# Shaping a minibinder against bacteriohemerythrin

The starting design is a helical minibinder of 82 residues that lays its fourth helix along a helical face of bacteriohemerythrin, a non-heme iron protein from Gammaproteobacteria.

Target: MEDGEKKDYIDAILEELISCTVWHFRHEERLMLKYAYDGYSEHRKEHEELIESIKALQQERKKEGISVTQDDIEFLEHWLTGHILGADMDLGAYLSEVM

Starting design: QSSFIEAFRRFLAFLRGKPTTEDEEEEFEELVEEFAAEGGEDDPLAFILKSLVRFWRLIRRLRRLVRGDDDDEDEDEEEEDQ

In silico complex, binder last:
């Protein structure tokens, strides 16, 4: 695979990750509103921060002409894991009781 | 509802400790699929679990692609079924 084609492929997978993340967040936000979750504002704020970070990373690497780096991926994984262990766990426990 | 919490806690354990065996990964994925089947494809809680599994798979895929070294299974990959 040419280096340019490998970069395009990696960029496509990152786009898939962003799309998956956005849909996951939108789904959670709809549920939080539907069931009047009192943690909505703080949980949404984490969603906005992660999306902003992923897009800033993507733009920065695009300006440099490279794909995301291993350090970028470790940052994203750490952020997602922290979000899931905290905010998503709290939401999931609440939804499991009220739905 | 209790089955959702159990599935979610097992997902969290998977993320925290990372499965040490293929059996643990397989059991977790089967639990998520079984939960999704019970609730139907439009079950809001099943959607949450499925999207988390997809996140993890995409992250691992990106790591493998970007790593670009021999740690991507070209030498350690088993050619025979095990």
């Amino acid at each position: 695979m040419e280096d340019g084609e490998k970069k395009d492929y990696i960029d496509a997978i990152l786009e898939e990750l962003i799309s998956c993340t956005v849909w996951h967040f939108r789904h959670e936000e709809r549920l939080m509103l539907k069931y009047a979750y009192d943690g909505y504002s703080e949980h949404r704020k984490e969603h906005e921060e992660l999306i902003e970070s992923i897009k800033a990373l993507q733009q920065e690497r695009k300006k440099e002409g490279i794909s995301v780096t291993q350090d970028d991926i470790e940052f994203l994984e750490h952020w997602l894991t922290g979000h899931i262990l905290g905010a998503d766990m709290d939401l999931g426990a609440y939804l499991s009781e009220v739905m | 509802q209790s089955s959702f919490i159990e599935a979610f806690r097992r997902f969290l354990a998977f993320l925290r400790g990372k499965p040490t065996t293929e059996d643990e990964e397989e059991e977790f994925e089967e639990l998520v699929e079984e939960f999704a089947a019970e609730g139907g494809e439009d079950d809001p809680l099943a959607f949450i679990l499925k999207s988390l599994v997809r996140f993890w798979r995409l992250i691992r895929r990106l790591r493998r692609l970007v790593r670009g070294d021999d740690d991507d299974e070209d030498e350690d990959e088993e050619e025979e079924d095990q």

Helix 4 runs from the target's Leu95 and Met99, past His24 and Leu17, to Ile10 and Ile73. Helix 1 sits beside it, over target Ile84, Leu85 and Met89. Every structure and binding effect here is computed by a predictive model, and none is measured. Each variant is compared with the parent sequence, the best design up to that point.

## The middle of helix 4 and its flanks

L52Y replaces a leucine resting against target His24 and Ile84. The variant is expected to be a stronger binder and becomes the parent sequence. Tyr52 keeps both contacts and hydrogen bonds to target Asp88, so its longer reach and hydroxyl plausibly help in this pose.

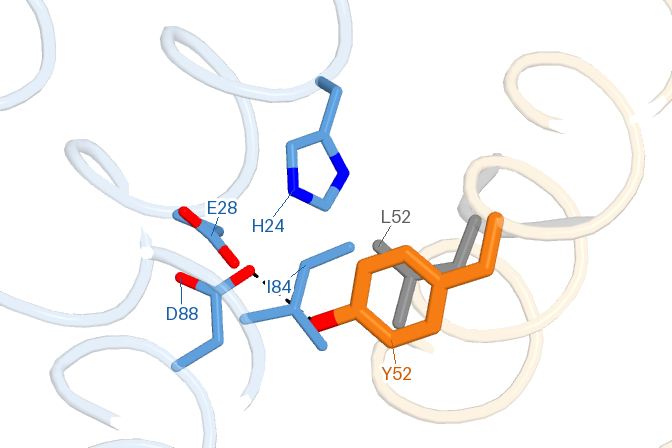
L52Y with target His24, Glu28, Ile84 and Asp88; close-ups show the old side chain in gray, the new in orange and target residues in blue. The close-ups each come from a single predicted structure, whose polar contacts are dashed; the discussion ignores those that don't recur across predictions.

F8M, W56K and R61V change residues that touch, respectively, the target's Ile84, Asp88 and Met89, its Glu77, and its Ile13. Predicted affinity holds level, and the parent sequence stays. The pose shifts: Met8 disengages, Lys56 forms a salt bridge with Glu77, and Val61 still meets Ile13. Gains and losses may cancel.

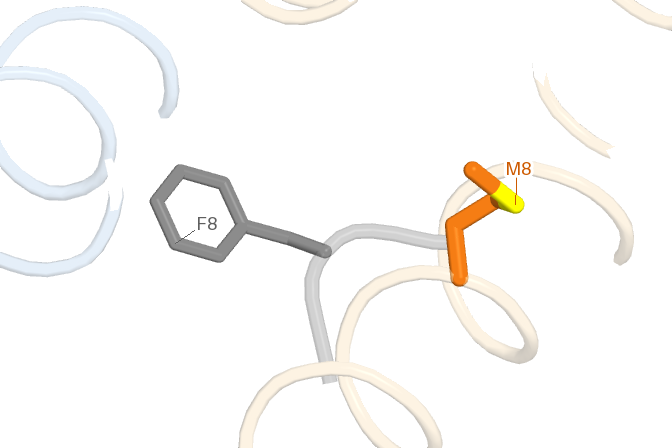
F8M, with the old binder laid onto the new pose and no target residue close enough to draw.

Y52P removes the tyrosine bonded to target Asp88, D70E alters a salt bridge to target Lys6, and E77T changes the binder's own Glu77, which has no steady partner. The combination is predicted to destabilize the complex. Pro52 retains only target Ile84, and Glu70 loses the bridge. Proline disrupts helices, making it a likely but unisolated cause.

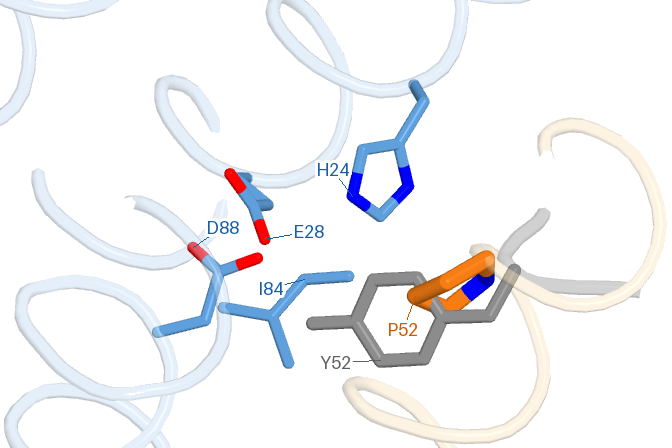
Y52P with target His24, Glu28, Ile84 and Asp88.

S51G removes a serine that nestles against target His24 and hydrogen bonds to it. It underperforms in silico. Gly51 only grazes the histidine, so the lost bond and glycine's poor helix propensity probably both matter.

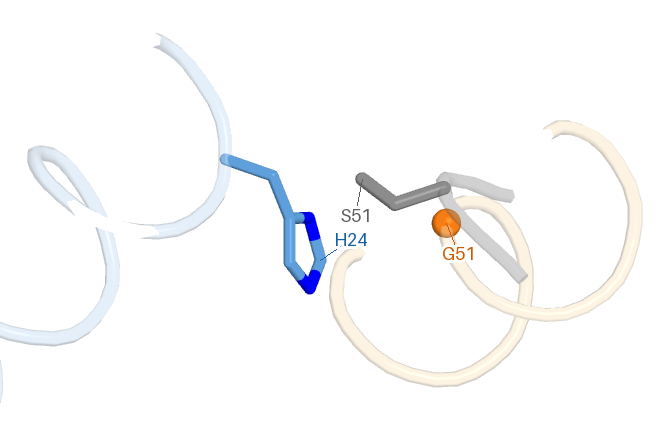
S51G with target His24.

## Both ends of helix 4 and the Ile73 patch

F47Q replaces a ring touching target His27, V66I enlarges a residue among target Ile10, Val68, Thr69, Gln70 and Ile73, and G68D changes a glycine brushing target Lys6. Predicted affinity is essentially unchanged, so none is kept. Gln47 reaches target Trp23 as well as His27, Ile66 loses Ile10, and Asp68 stays marginal, with no salt bridge to Lys6.

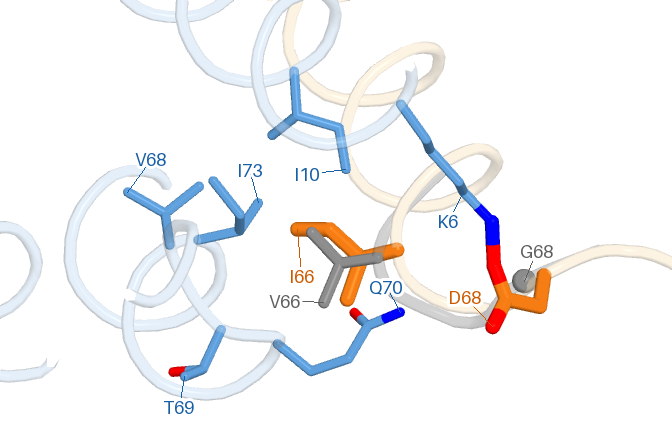
V66I and G68D with target Lys6, Ile10, Val68, Thr69, Gln70 and Ile73.

K18R alters a loop residue with no steady contact, Y52I replaces the tyrosine at target His24, Ile84 and Asp88, and R63K swaps the residue engaging target Gln70, Ile73 and Glu77. This variant outperforms in silico, and all three mutations carry forward. Arg18 stays free, Lys63 preserves the arginine's interactions, and Ile52 touches only Ile84, so the Asp88 bond is dispensable.

The pose also shifts. Binder Phe8 leaves target Asp88 and Met89, while binder Ser3 and Phe4 settle around target Glu77, Leu80 and Thr81. This reseating of helix 1 may explain the gain, though no single mutation can be credited.

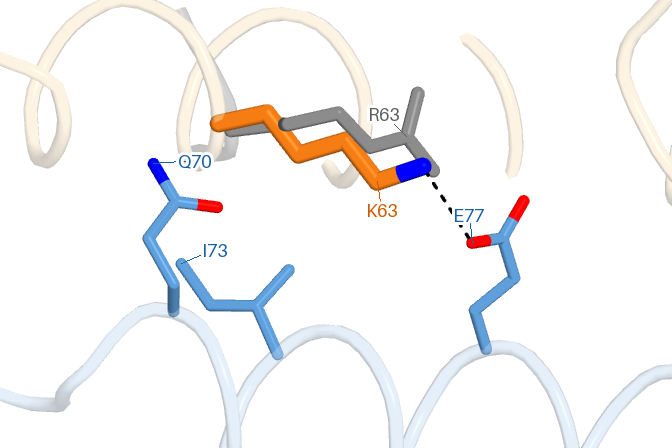
R63K with target Gln70, Ile73 and Glu77.

L15I changes a residue off the interface, I59V shortens one touching target Leu17, Ile73 and Glu77, and L62I reshapes one against target Ile13, Leu14 and Ile73. Together they are predicted to stabilize the complex, giving the new parent sequence. Their partners stay the same, while binder Ser3 gains a backbone hydrogen bond to Glu77. A subtly better fit is possible, but the contacts say little.

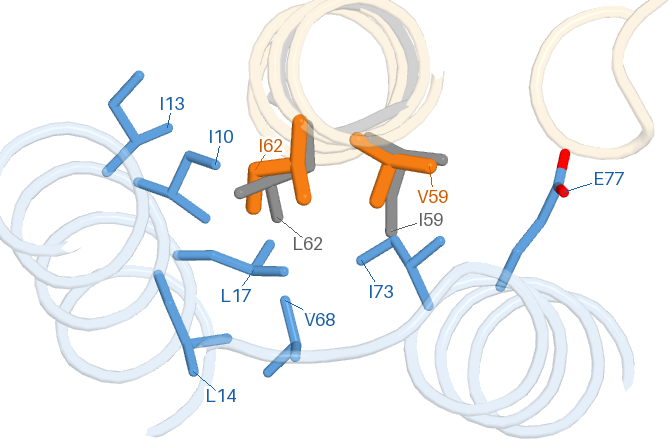
L62I and I59V with target Ile10, Ile13, Leu14, Leu17, Ile73 and Glu77.

## Around His27 and along the hydrophobic strip

F47V shrinks a ring that now spans target His27, Glu28 and Leu31. Predicted affinity decreases sharply. Val47 touches only target Trp23 and His27, and binder Ser2 and Ser3 lose hydrogen bonds to target Glu77. The ring's reach seems to steady the current pose; when glutamine was tolerated here, the phenylalanine touched only His27.

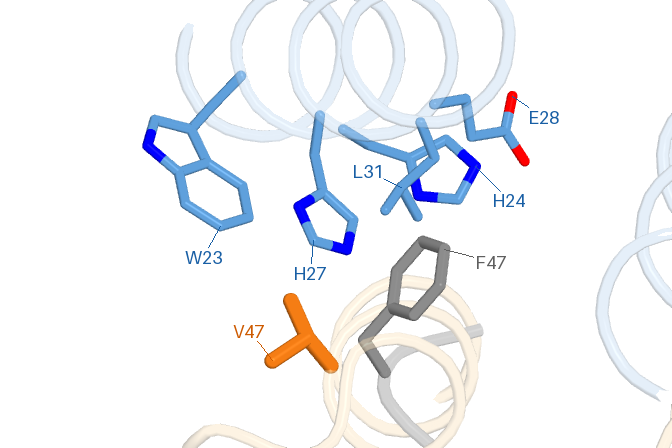
F47V with target Trp23, His24, His27, Glu28 and Leu31.

The next variant combines F47V with I5F, at a position without steady contacts, and I48M, at one touching target His24. It is expected to be a much weaker binder. Met48 adds target Glu28 and Phe5 stays free, but Val47 again misses Leu31 and the serine bonds break. F47V alone could account for this.

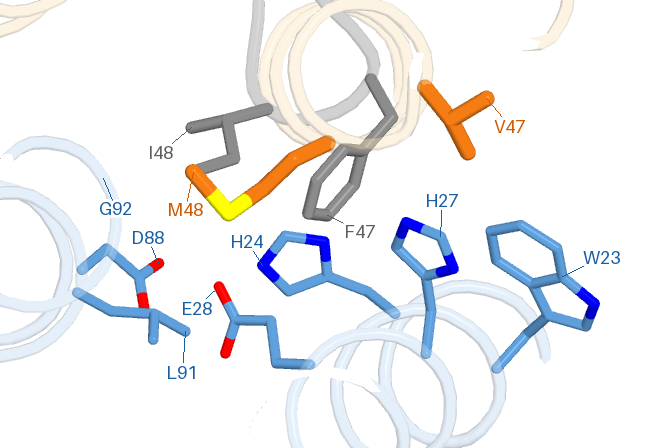
F47V and I48M with target Trp23, His24, His27, Glu28 and Asp88.

S2A removes a hydroxyl bonded to target Glu77, F47L replaces the ring over His27, Glu28 and Leu31, and I62S puts a polar residue against target Ile13, Leu14 and Ile73. The set is expected to hurt badly. Ala2 disengages, Leu47 makes the same contacts valine did, and Ser62 keeps only Ile73. Any could contribute; serine is a poor cover for a greasy patch.

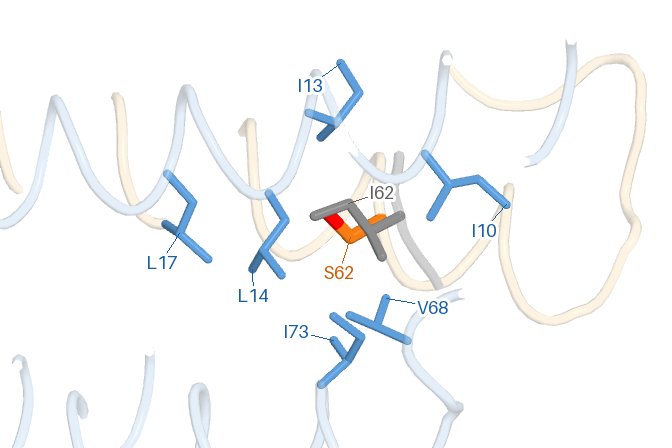
I62S with target Ile10, Ile13, Leu14, Leu17 and Ile73.

I48V trims the residue at target His24, I62L restores leucine against target Ile13, Leu14 and Ile73, and R67K changes a residue skimming target Gln70. The variant ties in silico and is not adopted. Val48 and Lys67 keep their partners, and Leu62 adds target Ile10. Similar chemistry seems enough at these sites.

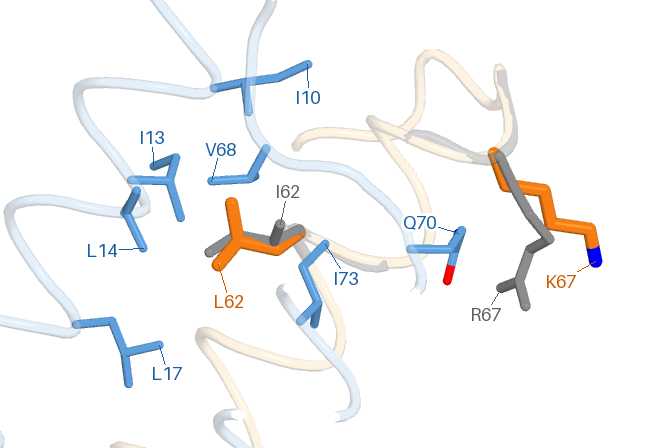
I62L and R67K with target Ile10, Ile13, Leu14, Gln70 and Ile73.

L65F enlarges a leucine that lies against target Tyr9 and Ile10 and bonds through its backbone to Lys6. It is predicted to destabilize the complex severely. The model cannot place this binder with confidence, so new contacts are unknown. The rigid ring may simply not fit.

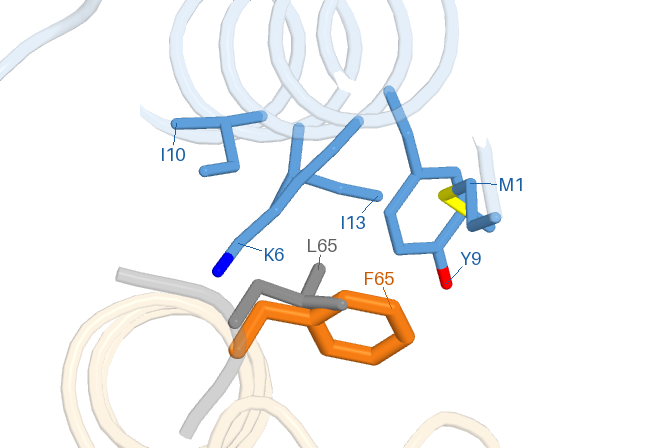
L65F with target Met1, Lys6, Tyr9, Ile10 and Ile13.

L12V and L49F change residues without steady contacts, while F55P removes a ring seated among target Leu17, Cys20, Thr21, His24, Leu80 and Ile84. Predicted affinity decreases steeply. In a shifted pose, Val12 finds target Met89, Phe49 stays free and Pro55 retains only Cys20. Emptying this central site while straining the helix is the likeliest cause.

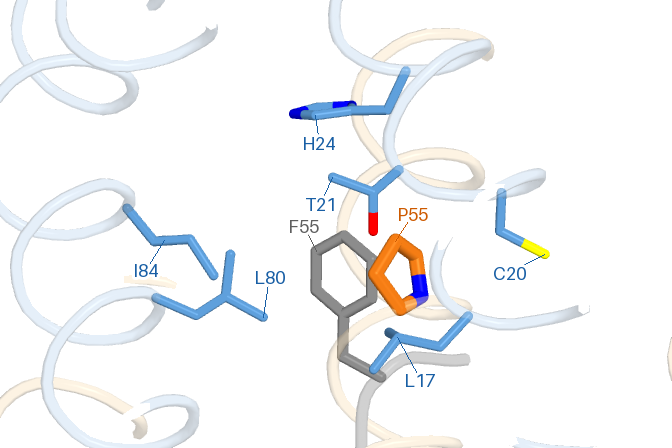
F55P with target Leu17, Cys20, Thr21, His24, Leu80 and Ile84.

## Helix 1 and the edges of the interface

A7V enlarges an alanine touching target Leu85, I48R puts a charge beside target His24, and D71N neutralizes a residue hydrogen bonded to target Tyr9. The variant underperforms by a wide margin in silico. Arg48 forms salt bridges with target Glu28 and Asp88, but the pose moves, Val7 and Asn71 disengage, and binder Ser2 and Ser3 lose bonds to target Glu77. The new ion pairs apparently cannot compensate.

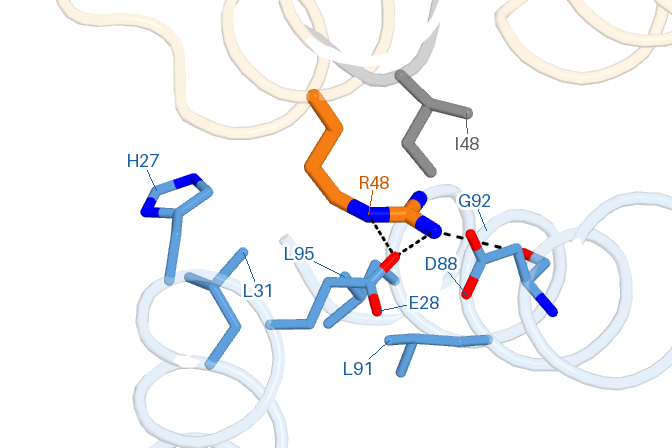
I48R with target His27, Glu28, Leu31, Asp88 and Leu91.

F11H changes a ring on target Met89, L45W enlarges a leucine on target Gly92 and Leu95, and V59K replaces the valine at target Leu17, Ile73 and Glu77. A much weaker binder is expected. The pose shifts, His11 disengages, and Trp45 covers Met89, Gly92 and Ala93 while bonding to target Ser96. Lys59 pairs with Glu77 but leaves Leu17, and the serines again lose bonds to Glu77. Lost nonpolar contacts may outweigh the polar gains.

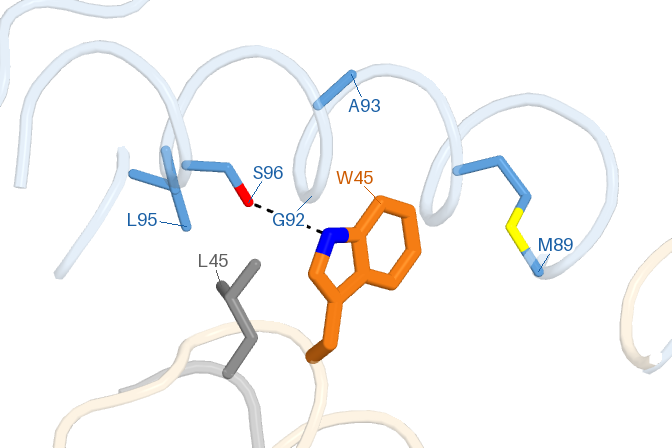
L45W with target Met89, Gly92, Ala93, Leu95 and Ser96.

A7L, F47V and S51G change the residues at target Leu85, at His27, Glu28 and Leu31, and at His24, respectively. Together they are expected to hurt considerably. In an altered pose, Leu7 has no steady partner, Val47 keeps only His27, and Gly51 hardly reaches His24. The latter mutations each hurt alone, so A7L's share is unclear.

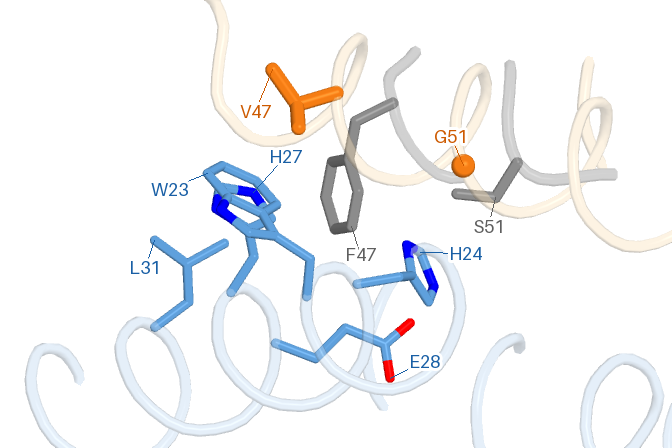
F47V and S51G with target Trp23, His24, His27, Glu28 and Leu31.

I5F, now by itself, changes a residue with no steady target contact. It is expected to make little difference and is not kept. Phe5 also stays clear of the target, which probably explains the tolerance.

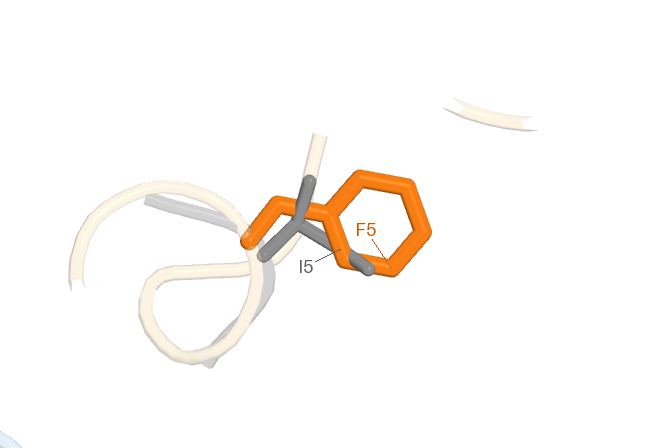
I5F, with no target residue close enough to draw.

F14L shrinks a ring covering target Met89, Gly92 and Ala93, V59H replaces the valine at target Leu17, Ile73 and Glu77, and D71N alters the partner of target Tyr9. Predicted affinity decreases greatly. Leu14 keeps only Met89 and Asn71 lets go. Like lysine, His59 bonds to Glu77 and abandons Leu17 while binder Ser3 loses hydrogen bonds, hinting that position 59 is best left nonpolar.

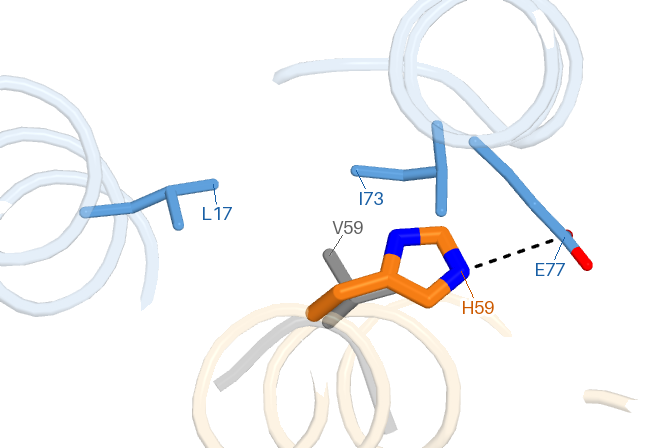
V59H with target Leu17, Ile73 and Glu77.

I52L changes the residue on target Ile84, R61S shortens an arginine engaging target Tyr9 and Ile13, and V66F enlarges the valine at target Ile10, Thr69 and Gln70. The combination is predicted to destabilize the complex heavily. Leu52 adds target His24, Ser61 loses Tyr9 and scarcely reaches Ile13, and Phe66 gains no partners. The pose shifts and the serines lose bonds to target Glu77, but the cause cannot be isolated.

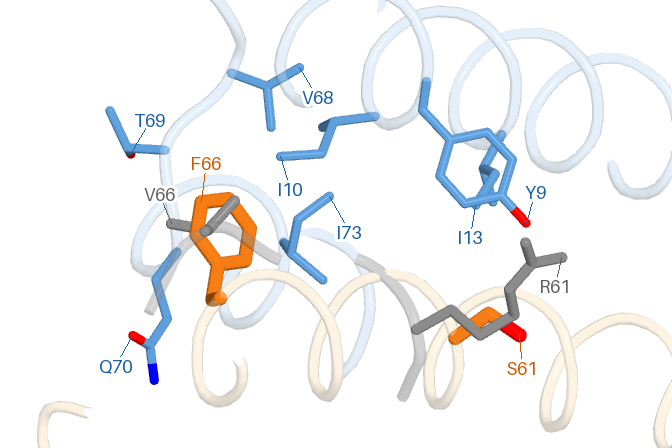
V66F and R61S with target Tyr9, Ile10, Ile13, Thr69 and Gln70.

## The interface as a whole

The best design carries L15I, K18R, L52I, I59V, L62I and R63K. It has a confidently modelled interface and is expected to be a much stronger binder than the starting design.

Final design: QSSFIEAFRRFLAFIRGRPTTEDEEEEFEELVEEFAAEGGEDDPLAFILKSIVRFWRLVRRIKRLVRGDDDDEDEDEEEEDQ

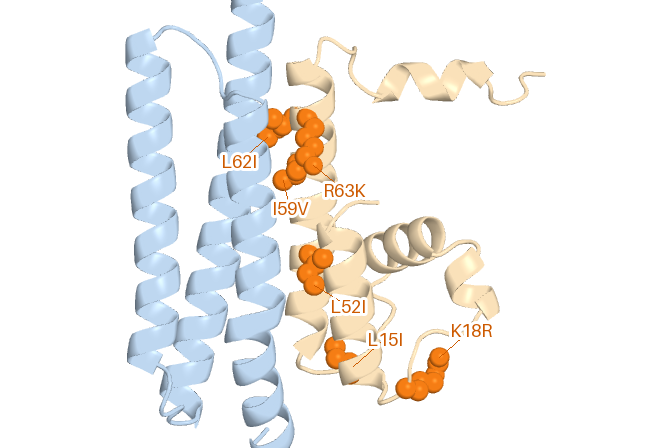
The final complex, with the target in pale blue, the binder in pale orange and side chains that differ from the start as orange spheres.

The predictions favor an unbroken helix 4 with Phe55 at its center, a compact hydrophobic residue at 52, and aliphatic side chains at 59, 62 and 65 over the target's Ile10, Ile13, Leu14, Leu17 and Ile73. Single mutations give the clearest support to Phe47 across target His27, Glu28 and Leu31, Ser51 at target His24, and leucine over phenylalanine at 65.

Target Glu77 appears to want a positive partner at binder position 63 and hydrogen bonds from Ser2 and Ser3. Loss of the serine bonds accompanies most large predicted drops, though it may be a symptom of a displaced pose. Further along helix 1, the favored design lays Phe11 and Phe14 around target Met89.

The predictions argue against proline or glycine in the middle of helix 4, valine at 47 and extra bulk at 65. More tentatively, they disfavor polar residues at 59 or 62, and new salt bridges that come at the cost of the overall fit.